Client: The target is an OsmC family protein from Halomonas lutea. The site spans an exposed loop and a strand running into another loop, and my binder is a 70-residue helical miniprotein.

Target: MGISVTTERNGTLRQQVQVDSFESFVTDAPLEFGGEASAPDAHDHFDLSLGVCKADDCDHLCTAQGTSLQGVTAHVLRDDSKERQGIYRLDVTLTFHGIEDEASAKRLHEITDRCPIHRLMTASQVEITSHVDLA

Starting binder: MTLRERAREVLARLVRLAEEAGFDRTDRLARYLERKYQQYRAAGALDSEEGYDRFVRRMARIVERVLARQ

Structure prediction before any mutation:
């Protein structure tokens, strides 16, 4: 179980991704790294994890508070223009469908800063251990 | 011209340079560079000469690497 990322070994940089027993999907590398940009790359997946987390938090909080939410859209914009200087910016815009009251939308927005992925990216000590295995 | 207009002209020139160098998937390159342009523009990175210069250098590097691998 877990996540497996396996190269296709067909002259491309496409990779098959298997998460537990879910349906597999493909990633690809950016053009500048020799890929074909035919599928989302690692940065896209990093960014989308935040978008998913923010949208999930808003949906759960609205349900618990009994608001008439019809849906949430999280739009994530990347600014990686200074990534080599150690600065990676993500701008998230949340659109709350079915909420006509700006005060309610503002309260929901303020709460989303507590989403787990946001805290993982900005405030967590991440420990990574690497191993080599031969097949 | 605005910085955004200048940036789009640079992209068109880079795609033409790739075509002249024999790159045959120029439509994919053009779409990829356009995606990068939209990312930089939306983030406000093209609102200064410094941001414009960083953008242009990165786009040129992308094309250089793409051509070097063919």
């Amino acid at each position: 179980m877990g996540i497996s990322v396996t190269t296709e070994r067909n002259g491309t940089l496409r990779q098959q991704v298997q998460v537990d027993s879910f349906e597999s999907f493909v990633t690809d590398a950016p053009l500048e790294f020799g890929g074909e940009a035919s599928a989302p790359d690692a940065h896209d997946h990093f960014d989308l994890s935040l978008g998913v987390c923010k949208a999930d938090d808003c949906d759960h909080l609205c349900t618990a508070q009994g608001t008439s939410l019809q849906g949430v859209t999280a739009h994530v914009l990347r600014d990686d223009s200074k990534e080599r200087q150690g600065i990676y910016r993500l701008d998230v815009t949340l659109t709350f469908h079915g909420i006509e009251d700006e005060a309610s939308a503002k309260r929901l927005h303020e709460i989303t800063d507590r989403c787990p992925i946001h805290r993982l990216m900005t405030a967590s000590q991440v420990e990574i251990t690497s191993h080599v295995d031969l097949a | 011209m605005t910085l955004r207009e200048r940036a789009r002209e640079v992209l068109a020139r880079l795609v033409r340079l790739a075509e002249e160098a024999g790159f045959d998937r120029t439509d994919r390159l053009a779409r990829y560079l356009e995606r990068k342009y939209q990312q930089y523009r939306a983030a406000g990175a093209l609102d200064s000469e410094e941001g414009y210069d960083r953008f242009v250098r990165r786009m040129a590097r992308i094309v250089e690497r793409v051509l070097a691998r063919q």

Consultant: The binder's second and third helices face the target around L31 to A37 and L77 to K82. All structures and binding outcomes here are computed rather than measured.

Client: I'm planning to introduce Y32V. Binder Y32, in helix 2, rests against target P30, L31, E32 and A37 and hydrogen-bonds to E32. What happens to binding?

Consultant: Predicted binding increases, making this the baseline, the best design so far, on which we build. V32 touches only target L31, and the binder shifts. Its L29 reaches target L31, its R35 hydrogen-bonds to the target's A37 backbone, and its Y40 moves from target S81 to L77. The smaller side chain probably allows better seating, despite some lost contacts.

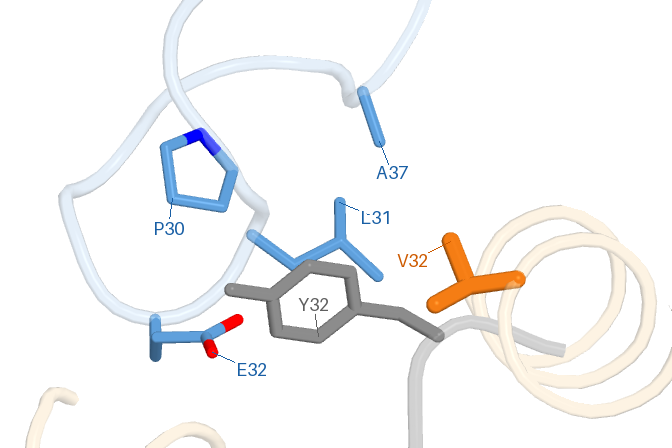
Y32V with target P30, L31, E32 and A37, showing the old side chain in gray, the new in orange and target residues in blue. Here and below, any dashes link polar atoms that lie close in one sampled model; the text goes by what most predictions agree on, which may be fewer bonds.

Client: Binder E20, in helix 1, has no lasting target contact. What's the effect of E20A?

Consultant: Neutral, by prediction, so the baseline stays. Alanine makes no lasting contact either, which likely explains it.

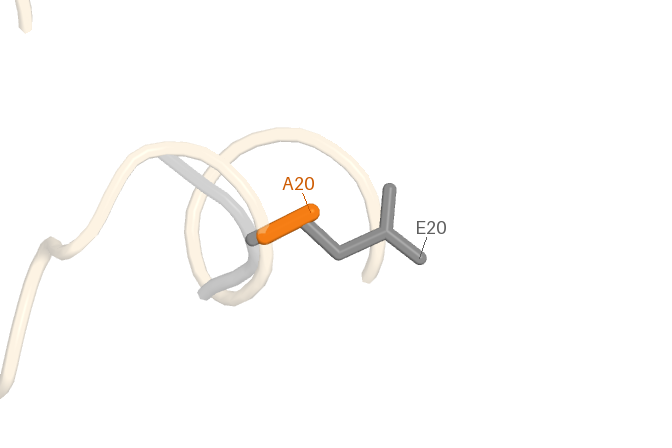
E20A, with no target residue near enough to draw.

Client: How do F23Y and Q39R look together? Binder F23, in a loop, has no stable contact, while Q39 in helix 2 grazes target L77.

Consultant: Promising: modelled binding improves, and both join the baseline. Y23 brushes target L31, while R39 forms a salt bridge with target D44, despite lying near the target's positive R78. The bridge is a plausible cause, but this trial cannot separate the replacements.

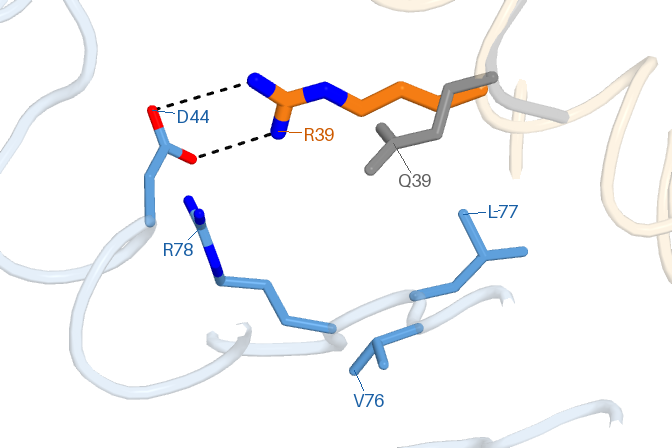
Q39R with target D44, V76, L77 and R78.

Client: I'm planning R39D, replacing the arginine paired with target D44. What happens?

Consultant: Predicted binding drops sharply, so R39 stays. No reliable bound arrangement emerges. Reversing the charge presumably turns attraction to target D44 into repulsion.

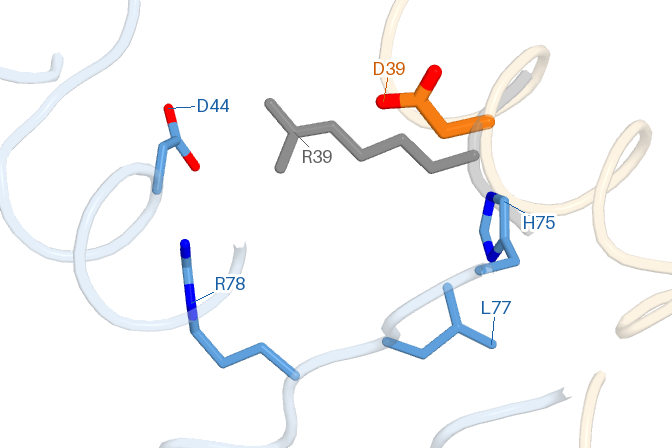
R39D with target D44, H75, L77 and R78.

Client: In helix 2, binder R28 touches target L31 and, in this baseline, salt-bridges target E36, while binder K36 sits near target R78. What's the effect of R28I with K36F?

Consultant: Strongly negative in the prediction, and neither is kept. The binder shifts, with I28 against target L31 and F36 against target E36. The R28 bridge is gone, as is one between binder R54 and target D91. Those losses may matter, but neither replacement can be blamed alone.

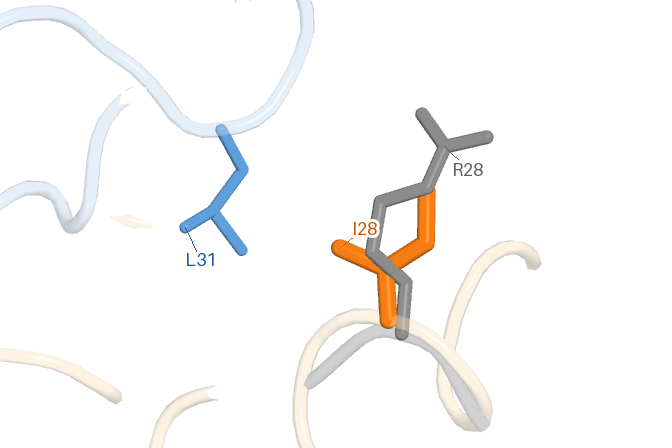
R28I with target L31, the old binder laid onto the new pose.

Client: How does L29Y look? Binder L29, in helix 2, lies against target L31.

Consultant: Poor; modelled binding deteriorates greatly, so L29 stays. Tyrosine still meets target L31, and binder R58 gains a salt bridge with target D80. The contacts don't explain the decline.

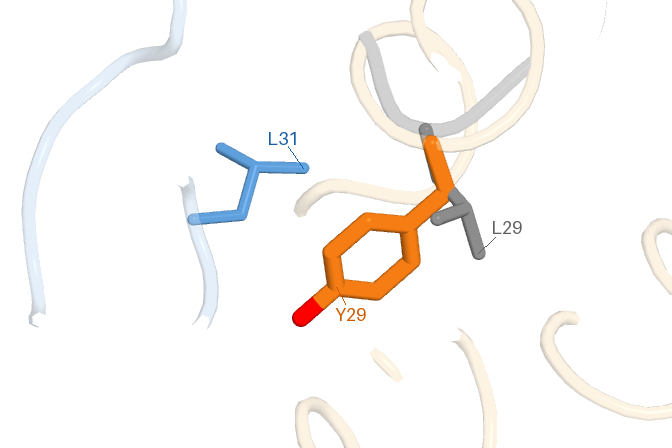
L29Y with target L31.

Client: I'm planning R28K alone, where arginine touches target L31 and pairs with target E36. What happens?

Consultant: Predicted binding stays about level, and the baseline stands. Lysine keeps the contact with target L31 and trades the bridge for a hydrogen bond to the target's E36 backbone, while binder L29 loses its contact. Another long, positive side chain seems acceptable here.

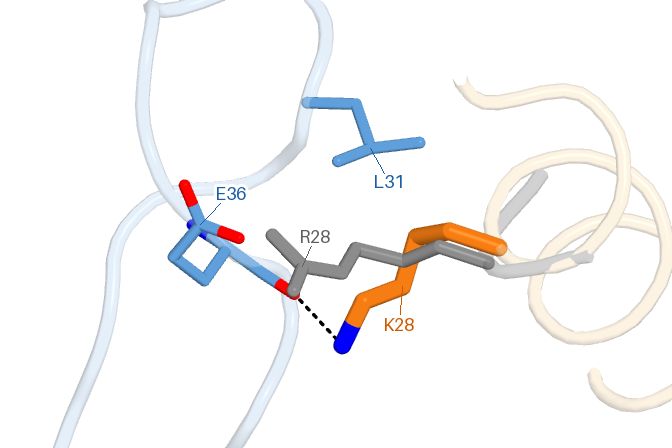
R28K with target L31 and E36.

Client: What's the effect of R39N, at the binder's salt bridge to target D44?

Consultant: Negative, with a large predicted loss, so it is dropped. Asparagine only skims target H75 and L77. It is uncharged and probably too short to reach target D44, suggesting that losing the bridge hurts even without repulsion.

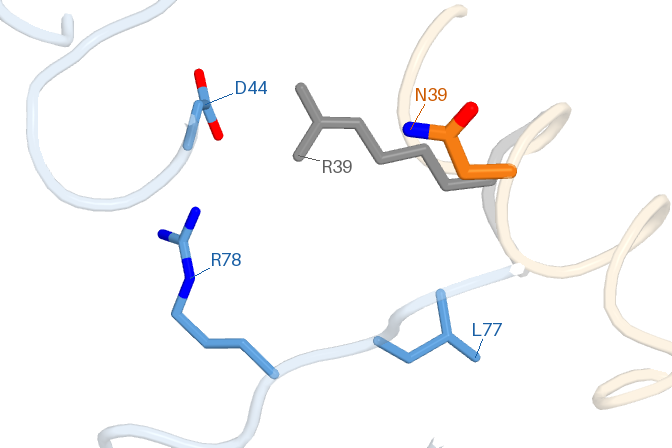
R39N with target D44, L77 and R78.

Client: Binder A43, in helix 2, nestles against target H75 and L77. How does A43F look?

Consultant: Poor; computed binding falls steeply, and A43 stays. The variant cannot be placed with confidence. Alanine likely sits too close to the target strand to leave room for a ring.

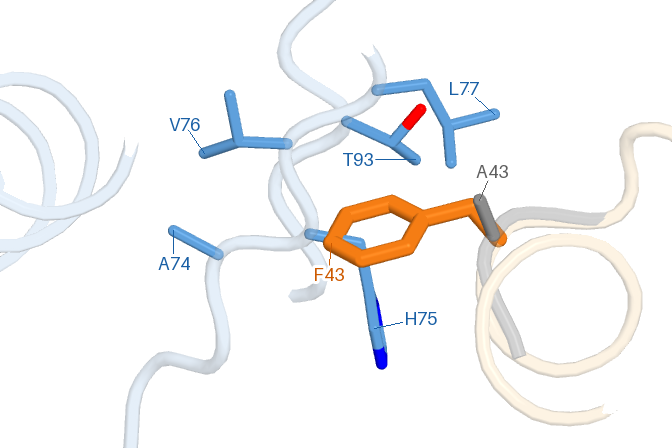
A43F laid onto the earlier design's pose, with target A74, H75, V76, L77 and T93.

Client: I'm planning R31N with R39L. Binder R31, in helix 2, has no persistent contact, and R39 pairs with target D44. What happens?

Consultant: Predicted binding decreases greatly, so neither carries forward. N31 finds no partner, and L39 rests on target L77. Hydrophobic contact probably cannot substitute for the bridge, although R31N may contribute to the loss.

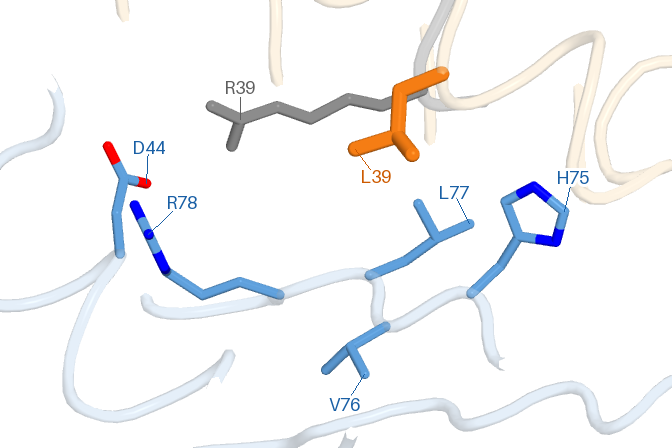
R39L with target D44, H75, V76, L77 and R78.

Client: What's the effect of K36E? That binder lysine lies near the like charge of target R78.

Consultant: Positive, by prediction, and it enters the baseline. The new glutamate holds no steady contact, while binder R58 gains a bridge to target D80. Relief of repulsion from target R78 is the likely benefit, perhaps helped by that new bridge.

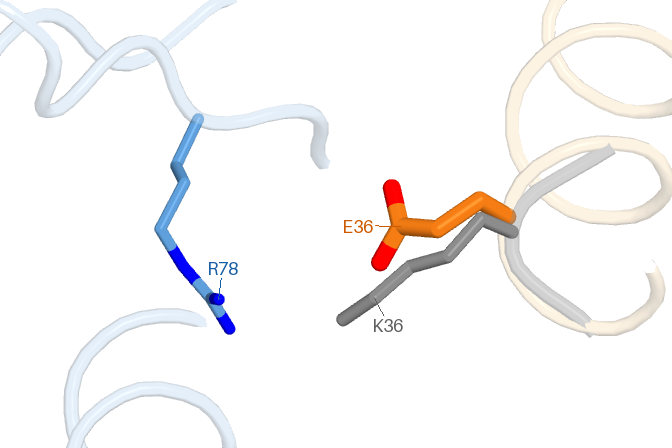
K36E with target R78.

Client: How does A43I look, at the alanine touching target H75 and L77?

Consultant: Poor; expected binding is far weaker, so alanine remains. There is no dependable pose to inspect, but branched isoleucine may crowd the strand much as phenylalanine would.

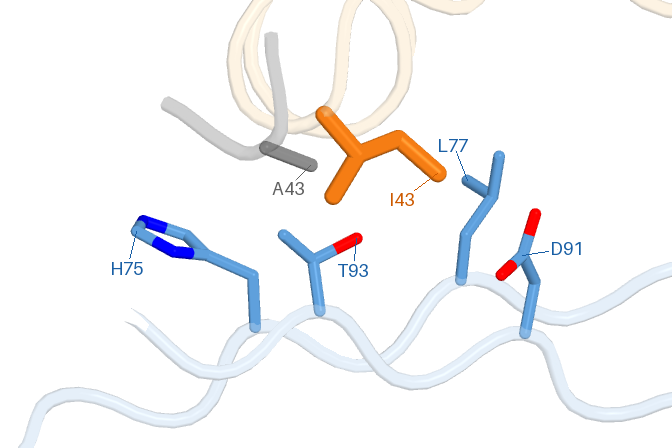
A43I with target H75, L77, D91 and T93.

Client: I'm planning Y40D. Binder Y40, in helix 2, leans on target L77. What happens?

Consultant: Predicted binding falls a long way, and Y40 is retained. The binder's placement becomes uncertain. A short, charged aspartate is presumably a poor substitute for an aromatic ring against leucine.

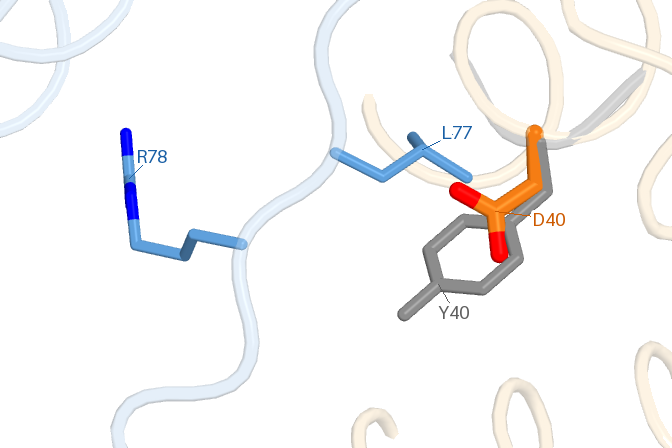
Y40D laid onto the earlier design's pose, with target L77 and R78.

Client: Binder V66, in helix 3, contacts target L31 and E32. What's the effect of V66M?

Consultant: Negative in the model, so valine stays. Methionine touches the same residues, and binder R65 gains a bridge to target D80. These contacts leave the loss unexplained, though a flexible side chain may cost more to hold in place.

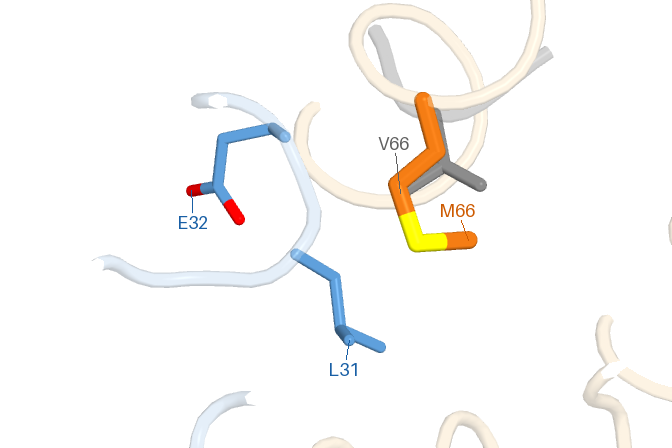
V66M with target L31 and E32.

Client: How does R39D look now that the baseline carries K36E? The arginine still bridges to target D44.

Consultant: Poor; modelled binding again deteriorates greatly, and the baseline holds. D39 merely grazes target L77. Binder A42 loses its backbone hydrogen bond to target H75, and binder A43 loses contact with that histidine, so the disruption appears to spread along the helix.

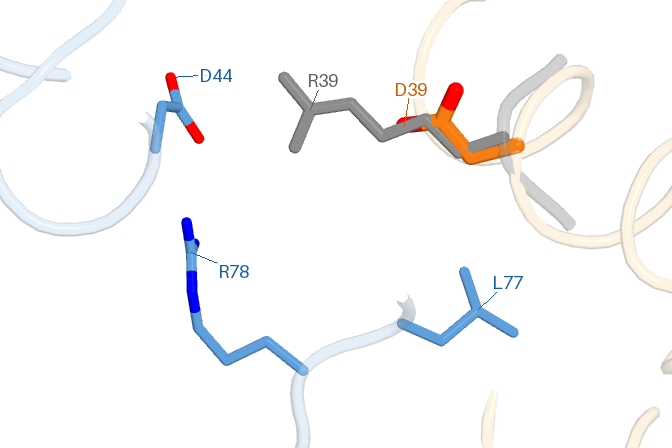
R39D with target D44, L77 and R78.

Client: I'm planning to introduce A43W, where the binder's alanine meets target H75 and L77. What happens to binding?

Consultant: Predicted binding decreases sharply, so A43 is kept. No trustworthy pose is found. With phenylalanine, isoleucine and tryptophan all faring alike, the likely problem is size: this spot against the target strand seems to have little room to spare.

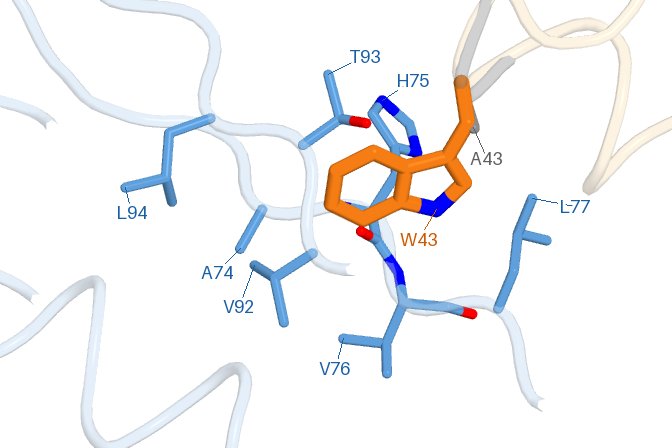
A43W laid onto the earlier design's pose, with target A74, H75, V76, L77, V92, T93 and L94.

Client: What's the effect of R39E, at the binder arginine that pairs with target D44 and lies near target R78?

Consultant: Strongly negative by prediction, so arginine stays. Glutamate only brushes target H75 and L77, while binder R28 gains a hydrogen bond to the target's E36 backbone. The longer acid forms no bridge with target R78, suggesting that target D44 sets the charge preference here.

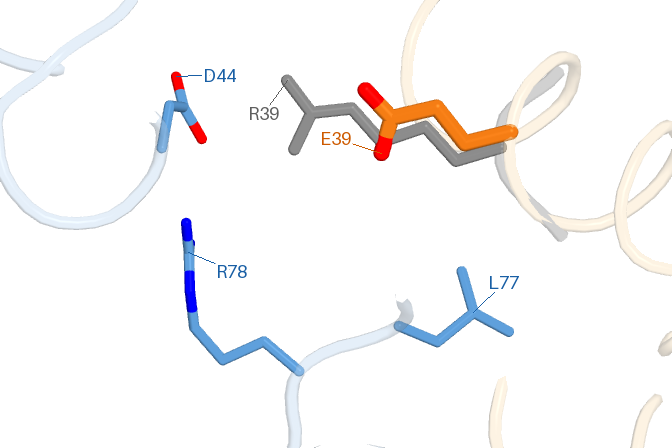
R39E with target D44, L77 and R78.

Client: How does L29Y look with K36E in the baseline? Binder L29 still rests against target L31.

Consultant: Poor; modelled binding deteriorates, and leucine remains. Tyrosine now only skims target L31, while binder R65 gains salt bridges with target E32 and D80. Both L29Y trials lose ground despite added bridges, so the bulkier ring may fit less well, though the contacts alone don't establish that.

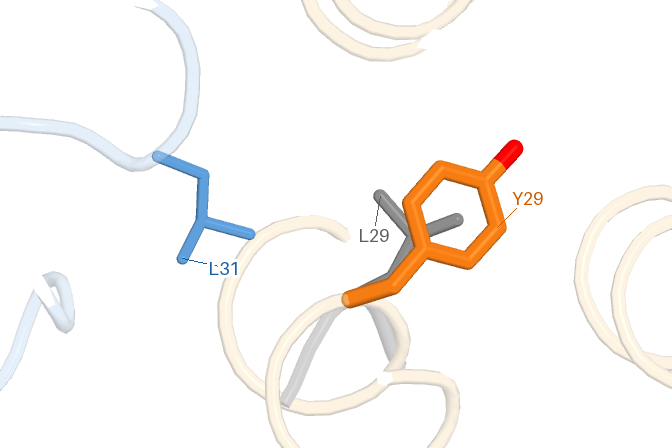
L29Y with target L31.

Client: Which design comes out best overall?

Consultant: The baseline carrying F23Y, Y32V, K36E and Q39R. Its predicted binding is far better than that of the starting design, and its interface is modelled with confidence.

Final binder: MTLRERAREVLARLVRLAEEAGYDRTDRLARVLEREYQRYRAAGALDSEEGYDRFVRRMARIVERVLARQ

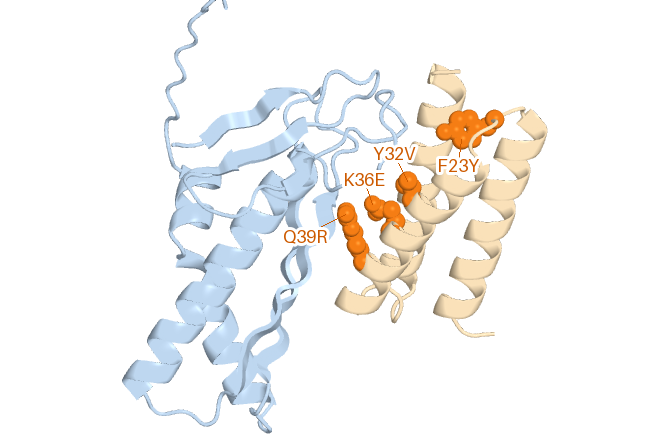
The whole final complex, with the target in pale blue, the binder in pale orange and the side chains that differ from the start as orange spheres.

Client: So what does this target want from a binder?

Consultant: The predictions favor a helix 2 that spans two target leucines with closely fitting hydrophobic side chains. Around target L31, that means binder L29 and a compact V32, joined by V66 from helix 3. At target L77, it means binder Y40 and a small A43, with neighbouring A42 hydrogen-bonding through its backbone to target H75.

They also favor positive side chains facing the target's acids. The clearest case is binder R39 with target D44, since every variant that gives up that arginine has far weaker predicted binding. Binder R54 and R58 pair with target D91 and D80, though no trial replaces them, and binder position 28 accepts arginine or lysine. Positive charge is not welcome everywhere: at binder position 36, near target R78, glutamate does better than lysine.

On the binder, the predictions argue against bulk at 43, an acid or a short neutral residue at 39, aspartate at 40, tyrosine at 29 and methionine at 66, even when a replacement brings extra salt bridges elsewhere.